# Fitting a minibinder to a transglycosylase SLT domain protein

The surface covered by the binder is a mostly helical stretch of a transglycosylase SLT domain-containing protein from Alphaproteobacteria. It runs from a charged, aromatic patch, across an alanine-rich helix, to a short loop.

Target sequence: MTNAPAPPPGLSPRHLFLYVVRPTVATLMGPDVPGMASDAAVELLMGTIAQESGFRALDQITSAADRTIGPAYGLYQIEPATLDDLYDNFLRFRPSLAARLAGLAASWPSTTMQLVTNLSYATAVARLLYYRSPVRLANPGDIEGHARVWKQVYNTPKGKGRPEDFVANYRRLVAPYL

Starting binder, 71 residues: MKLTKEELKKEAEEFAKALPNDPVSKENGIKVAAHYLKKIDNPDALDIWKKAFYKKFGKDGIDDLFKEFLK

The predicted pose of the binder on its target:
């Protein structure tokens, strides 16, 4: 009988689940945002990390010939324009929620760079990107449903990610560690 | 964005009230306020937002932070 493969190098999915993702969505809760914290939201965010960065890519120059940093930042691969839009067109109308998000930020570095350096802030932003969408979350345990929500809401027009890849990454990188 | 004085006051007071009571949250809250203020078309907006922060945190350092983040 073969053993399960070793986890890939990177941040521990179990530690992110316990100490970052669950507590972060709980911190965003309030009567103004029903459904913010749920098992479904936590599962979706964990799958999003798995699909977007594999728990290891933060934002990097990919080769000597390509020395540009990509347009997306951190474990959740969030673009600065997406973050600006969240503030301008969603949080602007929800001052209490905006203040809760501000409370998760550090004083340094820039808020954009904190998408890389501040795991709780990045998680909160990713949660809000899903929350602002009218698309209903899938039920807990519904990996294929999480893939569909990710594809509809989070995948960018330039993205070529497939729901099948999300499912495979979730089963490999997330499911053993929840 | 064009808002009335009363809308701005309600927003600013709600935002400041909801911030945690620590210096890091004060600074980050003012960063967010400054981001909004750059896009608000109302000459009273800065004073209204400053007063909401004075109410929450007192006056010390508030004006300098707003000046810094509105550059």
């Amino acid at each position: 009988m073969t053993n399960a493969p070793a986890p890939p190098p990177g941040l521990s999915p179990r530690h992110l689940f316990l100490y970052v993702v669950r507590p972060t969505v709980a911190t965003l809760m309030g009567p103004d945002v029903p459904g913010m914290a749920s098992d479904a939201a936590v599962e979706l965010l964990m799958g999003t990390i798995a699909q977007e960065s594999g728990f290891r890519a933060l934002d990097q120059i990919t080769s000597a010939a390509d020395r540009t940093i990509g347009p997306a930042y951190g474990l959740y691969q969030i673009e600065p324009a997406t973050l600006d839009d969240l503030y301008d067109n969603f949080l602007r109308f929800r001052p209490s929620l905006a203040a809760r998000l501000a409370g998760l930020a550090a004083s340094w570095p820039s808020t954009t760079m904190q998408l890389v350096t501040n795991l709780s802030y990045a998680t909160a932003v990713a949660r809000l990107l899903y929350y602002r969408s009218p698309v209903r979350l899938a039920n807990p345990g519904d990996i294929e449903g999480h893939a569909r929500v990710w594809k509809q809401v989070y995948n960018t027009p330039k993205g070529k990610g497939r729901p099948e890849d999300f499912v495979a990454n979730y089963r490999r990188l997330v499911a053993p560690y929840l | 964005m064009k808002l009335t004085k009363e809308e701005l006051k309600k927003e600013a007071e709600e935002f400041a009230k909801a911030l945690p009571n620590d210096p890091v949250s004060k600074e980050n809250g003012i960063k967010v306020a400054a981001h909004y203020l750059k896009k608000i078309d109302n000459p009273d907006a800065l004073d209204i937002w400053k007063k909401a922060f004075y109410k929450k945190f007192g006056k010390d350092g508030i004006d300098d932070l707003f000046k810094e983040f509105l550059k």

The target's charged patch includes Asp84, Tyr87, Asp88 and Arg92, the helix runs from Pro95 to Gly103, and the loop spans Ala105 to Ser107. The binder faces them mainly with its first two helices.

All structures and changes in binding described here are computed, and none has been measured. Each round mutates the parent, meaning the best design so far, and is judged against it.

## Round 1: Leu19 to Tyr

Binder Leu19, in a loop after the first helix, rests on target Ala99. The tyrosine variant is predicted to bind far less tightly than the parent. No reliable complex emerges, perhaps because the longer, rigid ring cannot fit so close to the target helix.

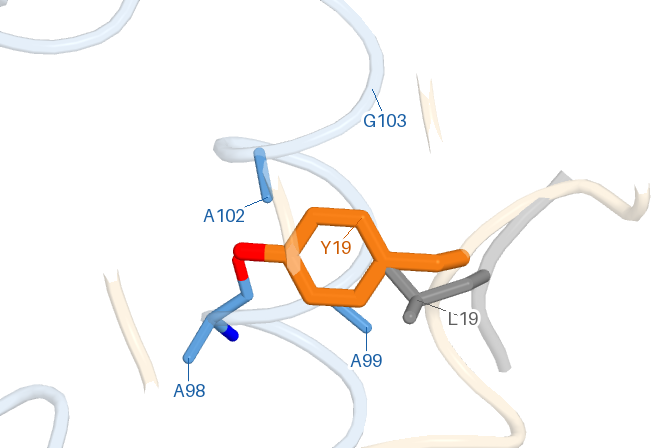
Leu19 to Tyr, overlaid on the parent's pose near Ala99 and Ala102, with the old side chain gray, the new one orange and target residues blue. Only one of the repeated predictions is pictured each time, with dashes for its possible hydrogen bonds; the discussion ignores those that don't recur across predictions.

## Round 2: Glu14 to Pro

Glu14, in the binder's first helix, touches target Pro95 and hydrogen-bonds to Ser96. Proline is expected to make the binder a looser one. It keeps the Pro95 contact but loses the hydrogen bond, and may also strain the helix. Elsewhere, binder Tyr36 gains a hydrogen bond to the backbone of target Arg92, while Met1 loses touch with that arginine.

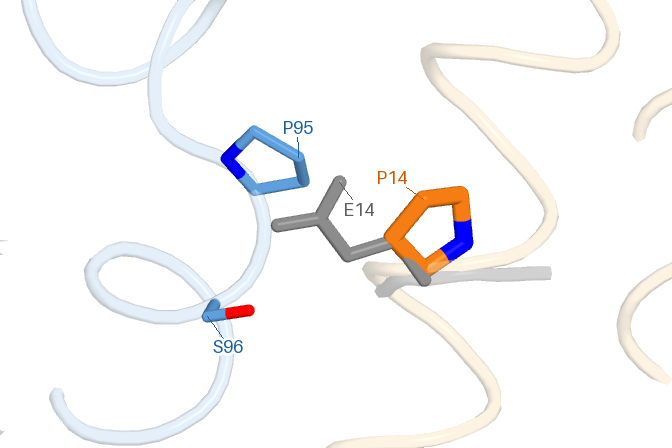
Glu14 to Pro beside target Pro95 and Ser96.

## Round 3: Glu11 to Ile and Glu14 to Gly

Binder Glu11 forms a salt bridge with target Arg92 and, like the Ser96-bonded Glu14, lies against Pro95. Set against the parent, the pair of mutations is predicted to be much weaker, with no dependable pose. Neither replacement can keep its glutamate's polar link, and glycine tends to loosen helices, but the effects cannot be separated.

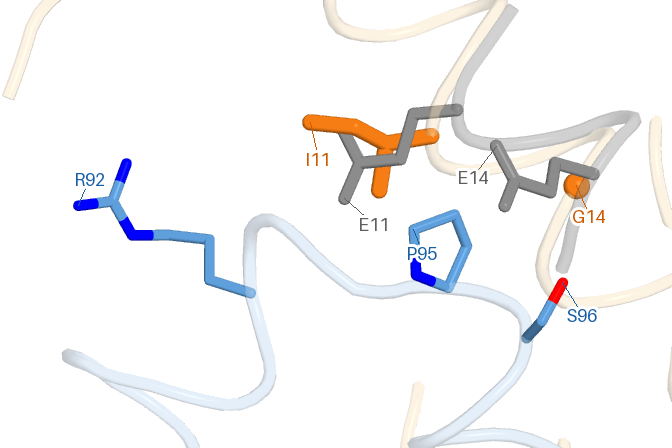
Glu11 to Ile and Glu14 to Gly, with target Arg92, Pro95 and Ser96.

## Round 4: Lys39 to Leu

Lys39, in the binder's second helix, makes a salt bridge with target Asp88. The leucine variant binds much less tightly than the parent in the model, which cannot place it with confidence. A greasy side chain probably leaves the aspartate short of a charged partner.

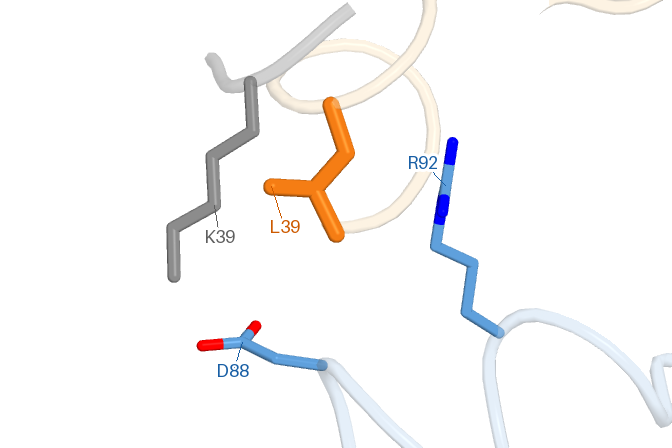
Lys39 to Leu near target Asp88 and Arg92.

## Round 5: His35 to Arg

One turn earlier, binder His35 hydrogen-bonds to the same target Asp88. Arginine is predicted to make a tighter binder, and this variant becomes the parent.

Arg35 forms salt bridges with both Asp84 and Asp88 and lies against Tyr87. Its reach and dependable positive charge appear to suit this acidic patch better than the short, often neutral histidine. Binder Val32 and Tyr36 lose contact with Tyr87, while Glu14 settles against Ser96.

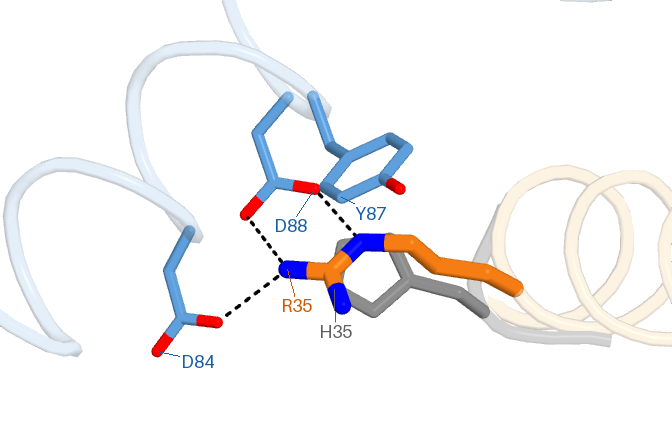
His35 to Arg among target Asp84, Tyr87 and Asp88.

## Round 6: Gly29 to Ser

Gly29, in the binder's second helix, only grazes target Ala102. Serine versus the parent's glycine comes out far weaker in predicted binding, and the pose is uncertain. So faint a contact explains little, though there may be no room for a side chain here.

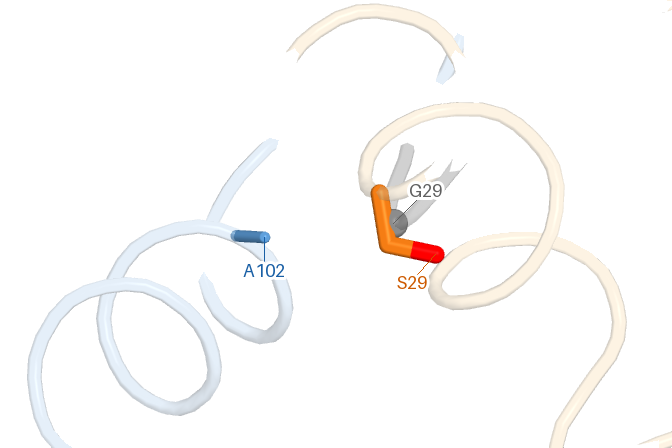
Gly29 to Ser opposite target Ala102.

## Round 7: Ala18 to Leu

Ala18, in the binder's first helix, sits against target Ser96. The leucine variant is computed to hold the target much less tightly than the parent does. No convincing complex forms, suggesting that the extra bulk keeps the helices apart.

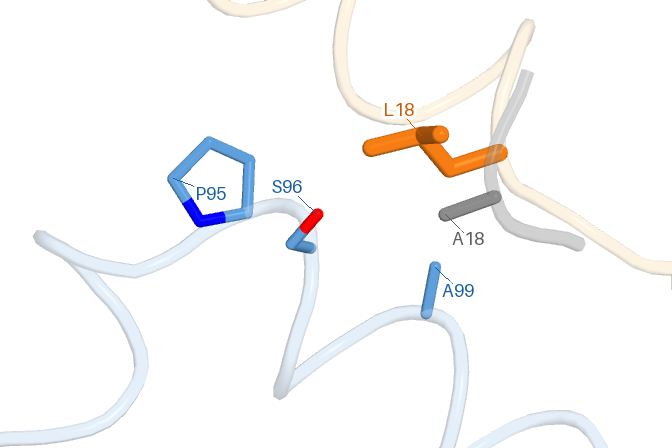
Ala18 to Leu facing target Pro95, Ser96 and Ala99.

## Round 8: Met1 to Trp and Leu19 to Tyr

The binder's terminal Met1 touches target Arg92 and Phe93, and Leu19 still rests on Ala99. Together, the mutations are expected to loosen binding greatly, leaving no trustworthy pose. Tyr19 did as much alone, so the tryptophan's effect remains unknown.

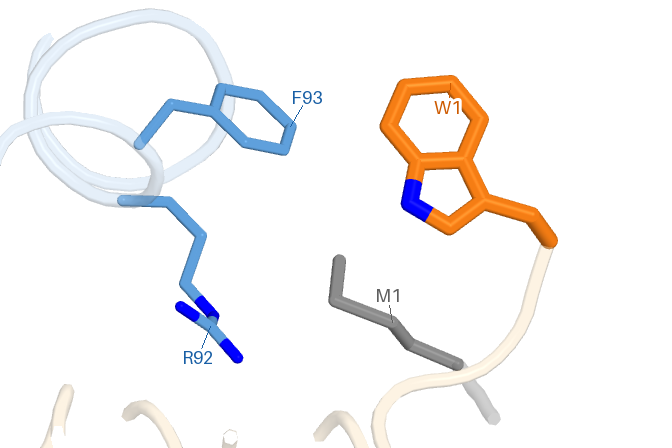
Met1 to Trp, overlaid on the parent's pose beside target Arg92 and Phe93.

## Round 9: Asn28 to Phe

Asn28, in the binder's second helix, contacts target Ala102 and Ala105 and hydrogen-bonds to the backbone of Ala105 and Ala106. Compared with the parent, the prediction for phenylalanine is far weaker binding.

The ring keeps the Ala102 and Ala105 contacts and reaches Thr111, and binder Val32 returns to Tyr87. The hydrogen bonds are gone, however, and added packing seems a poor substitute for an amide that pairs with exposed backbone.

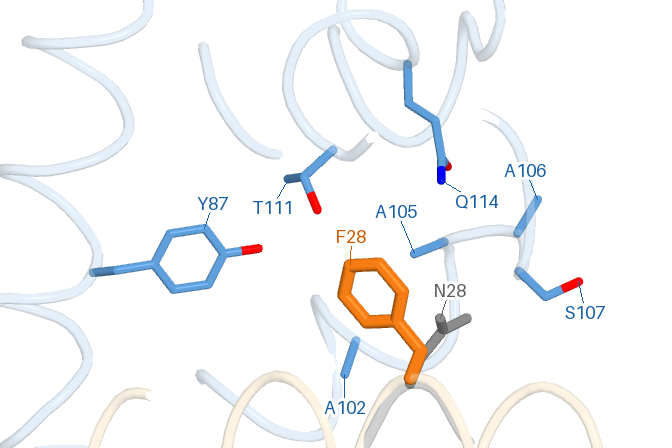
Asn28 to Phe near target Ala102, Ala105, Ala106 and Thr111.

## Round 10: Lys31 to Arg

Lys31, in the binder's second helix, began with a hydrogen bond to the backbone of target Ser107 but only brushes that residue in the current parent. The arginine variant is predicted to bind about as tightly as the parent and is not kept. It skims Ala106 and Ser107, so the swap probably just trades one peripheral positive charge for another.

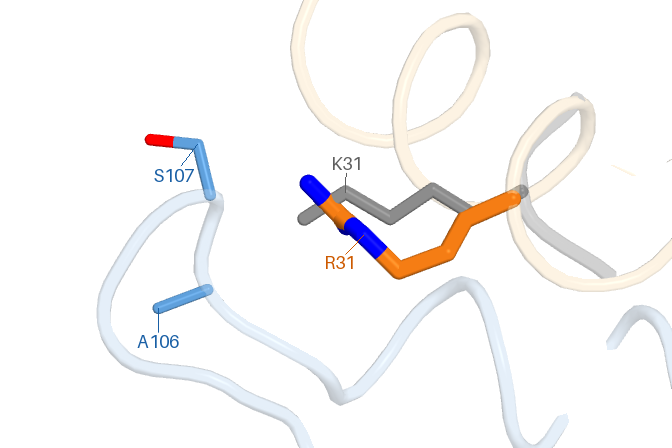
Lys31 to Arg alongside target Ala106 and Ser107.

## Round 11: Leu8 to Val

Leu8, in the binder's first helix, has no lasting contact with the target. Valine makes for a tighter binder in the model and is carried forward. It stays clear of the target too, and binder Glu11 loses its contact with Pro95. The contacts do not explain the gain, which might arise from packing within the binder.

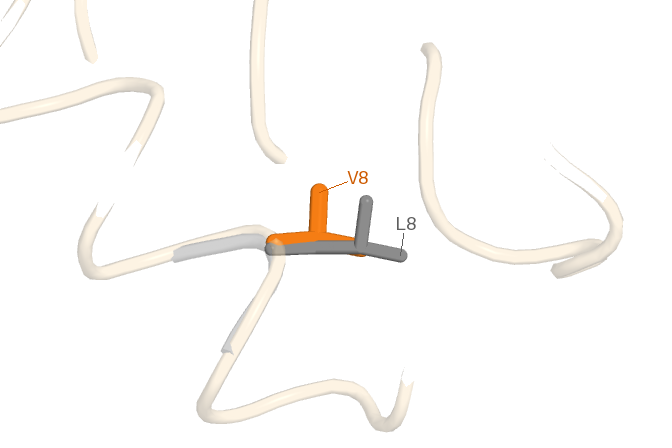
Leu8 to Val, with no target residue near enough to draw.

## Round 12: Tyr36 to Phe and Tyr54 to Lys

Tyr36, in the binder's second helix, leans on target Arg92, while Tyr54, in the third, makes no consistent target contact. Measured against nothing but the parent's prediction, the double mutant is stronger, and both mutations are kept.

Phe36 touches Leu91 and Ala98 as well as Arg92, whereas Lys54 remains off the interface. Shedding the hydroxyl may let the ring settle among nonpolar groups, although neither mutation is tested alone.

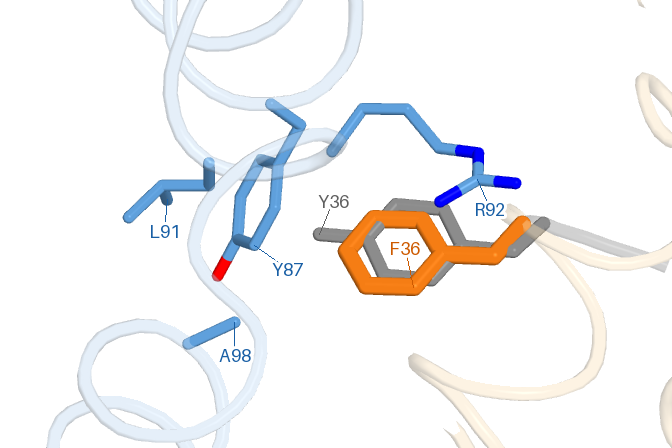
Tyr36 to Phe with target Tyr87, Leu91, Arg92 and Ala98.

## Round 13: Phe15 to Trp

Phe15, in the binder's first helix, covers target Pro95, Ala98 and Ala99. The tryptophan variant is predicted to bind far less tightly than the parent.

The binder shifts. Trp15 keeps Pro95 and Ala98 and hydrogen-bonds to the Arg92 backbone, but leaves Ala99. Binder Ala18 and Leu19 move onto Pro95 and Asn28 bonds to the Ala99 backbone, while Glu14 loses both Pro95 and its bond to Ser96, and Met1 loses Phe93. The larger ring seems to fit only by displacing the surrounding interface.

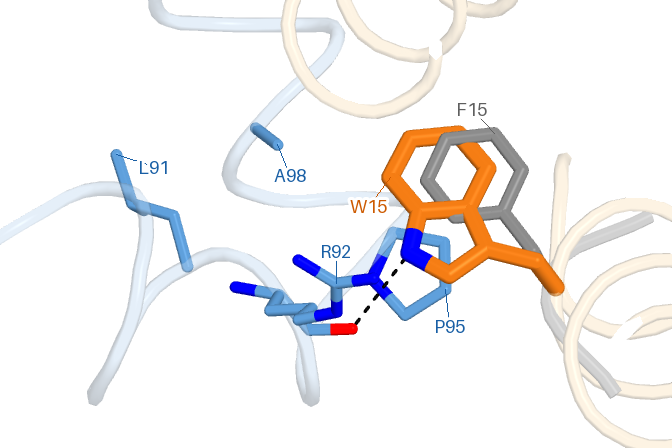
Phe15 to Trp, with the parent overlaid on the new pose near target Leu91, Arg92, Pro95 and Ala98.

## Round 14: Phe36 to Met

Binder Phe36 lies against target Leu91, Arg92 and Ala98. Methionine is expected to give a looser binder. It retains only Arg92, although binder Glu11 regains Pro95. Tyrosine also missed Leu91 and Ala98, suggesting that this site prefers a ring that is both flat and nonpolar.

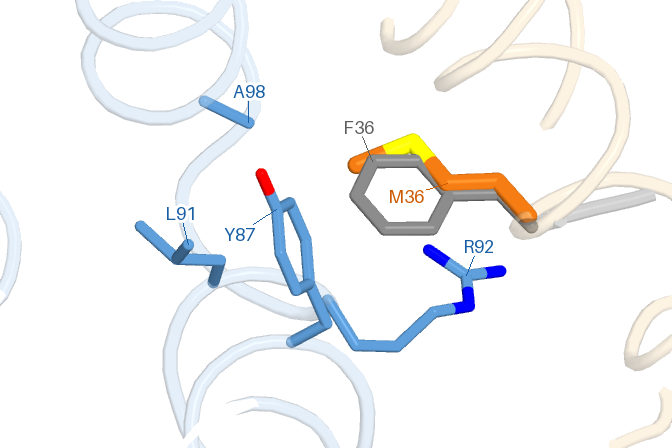
Phe36 to Met with target Tyr87, Leu91, Arg92 and Ala98.

## Round 15: Phe15 to Asp

Binder Phe15 remains seated on target Pro95, Ala98 and Ala99. Aspartate versus the parent is much weaker by prediction, with no credible pose. It presumably removes nonpolar cover and puts a charge in its place. Taken with the tryptophan result, this implies that both size and polarity matter here.

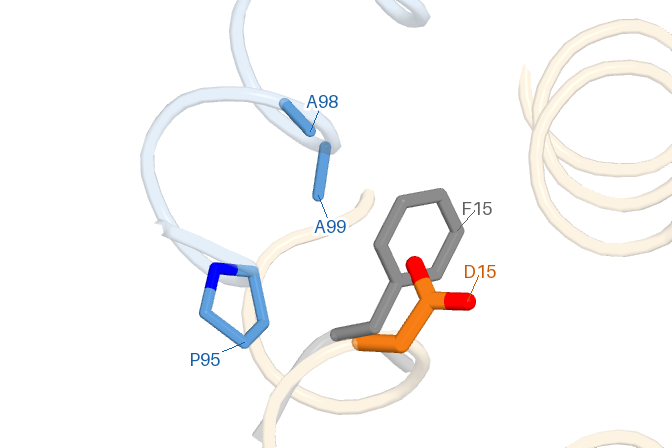
Phe15 to Asp, overlaid on the parent's pose at target Pro95, Ala98 and Ala99.

## The resulting design

The best design comes from round 12 and carries Leu8 to Val, His35 to Arg, Tyr36 to Phe and Tyr54 to Lys. It is predicted to bind far more tightly than the starting binder, with a confidently modelled interface.

Final sequence: MKLTKEEVKKEAEEFAKALPNDPVSKENGIKVAARFLKKIDNPDALDIWKKAFKKKFGKDGIDDLFKEFLK

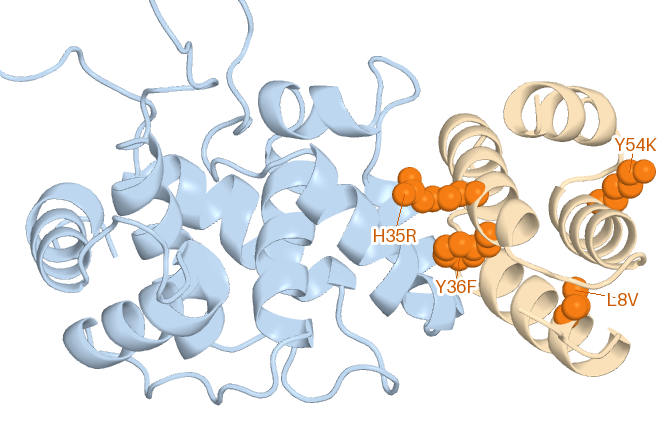
The final complex, with the target pale blue, the binder pale orange and the mutated side chains as orange spheres.

## What this target asks of a binder

The predictions favor a nonpolar center with polar anchors around it. At the center, phenylalanines at binder positions 15 and 36 cover target Leu91, Pro95, Ala98 and Ala99. Target Asp84 and Asp88 call for positive charge, supplied by Arg35 and Lys39. Binder Asn28 offers an amide to the target loop's backbone, and Glu14 bonds to Ser96. Glu11 pairs with target Arg92, though its contribution is never isolated.

The predictions disfavor added bulk at binder positions 15, 18, 19 and 29, charge at 15, proline at 14, and hydrophobic replacements for Asn28 or Lys39. Position 31 accepts lysine or arginine, and the gain from Val8 suggests that residues away from the interface also deserve a look.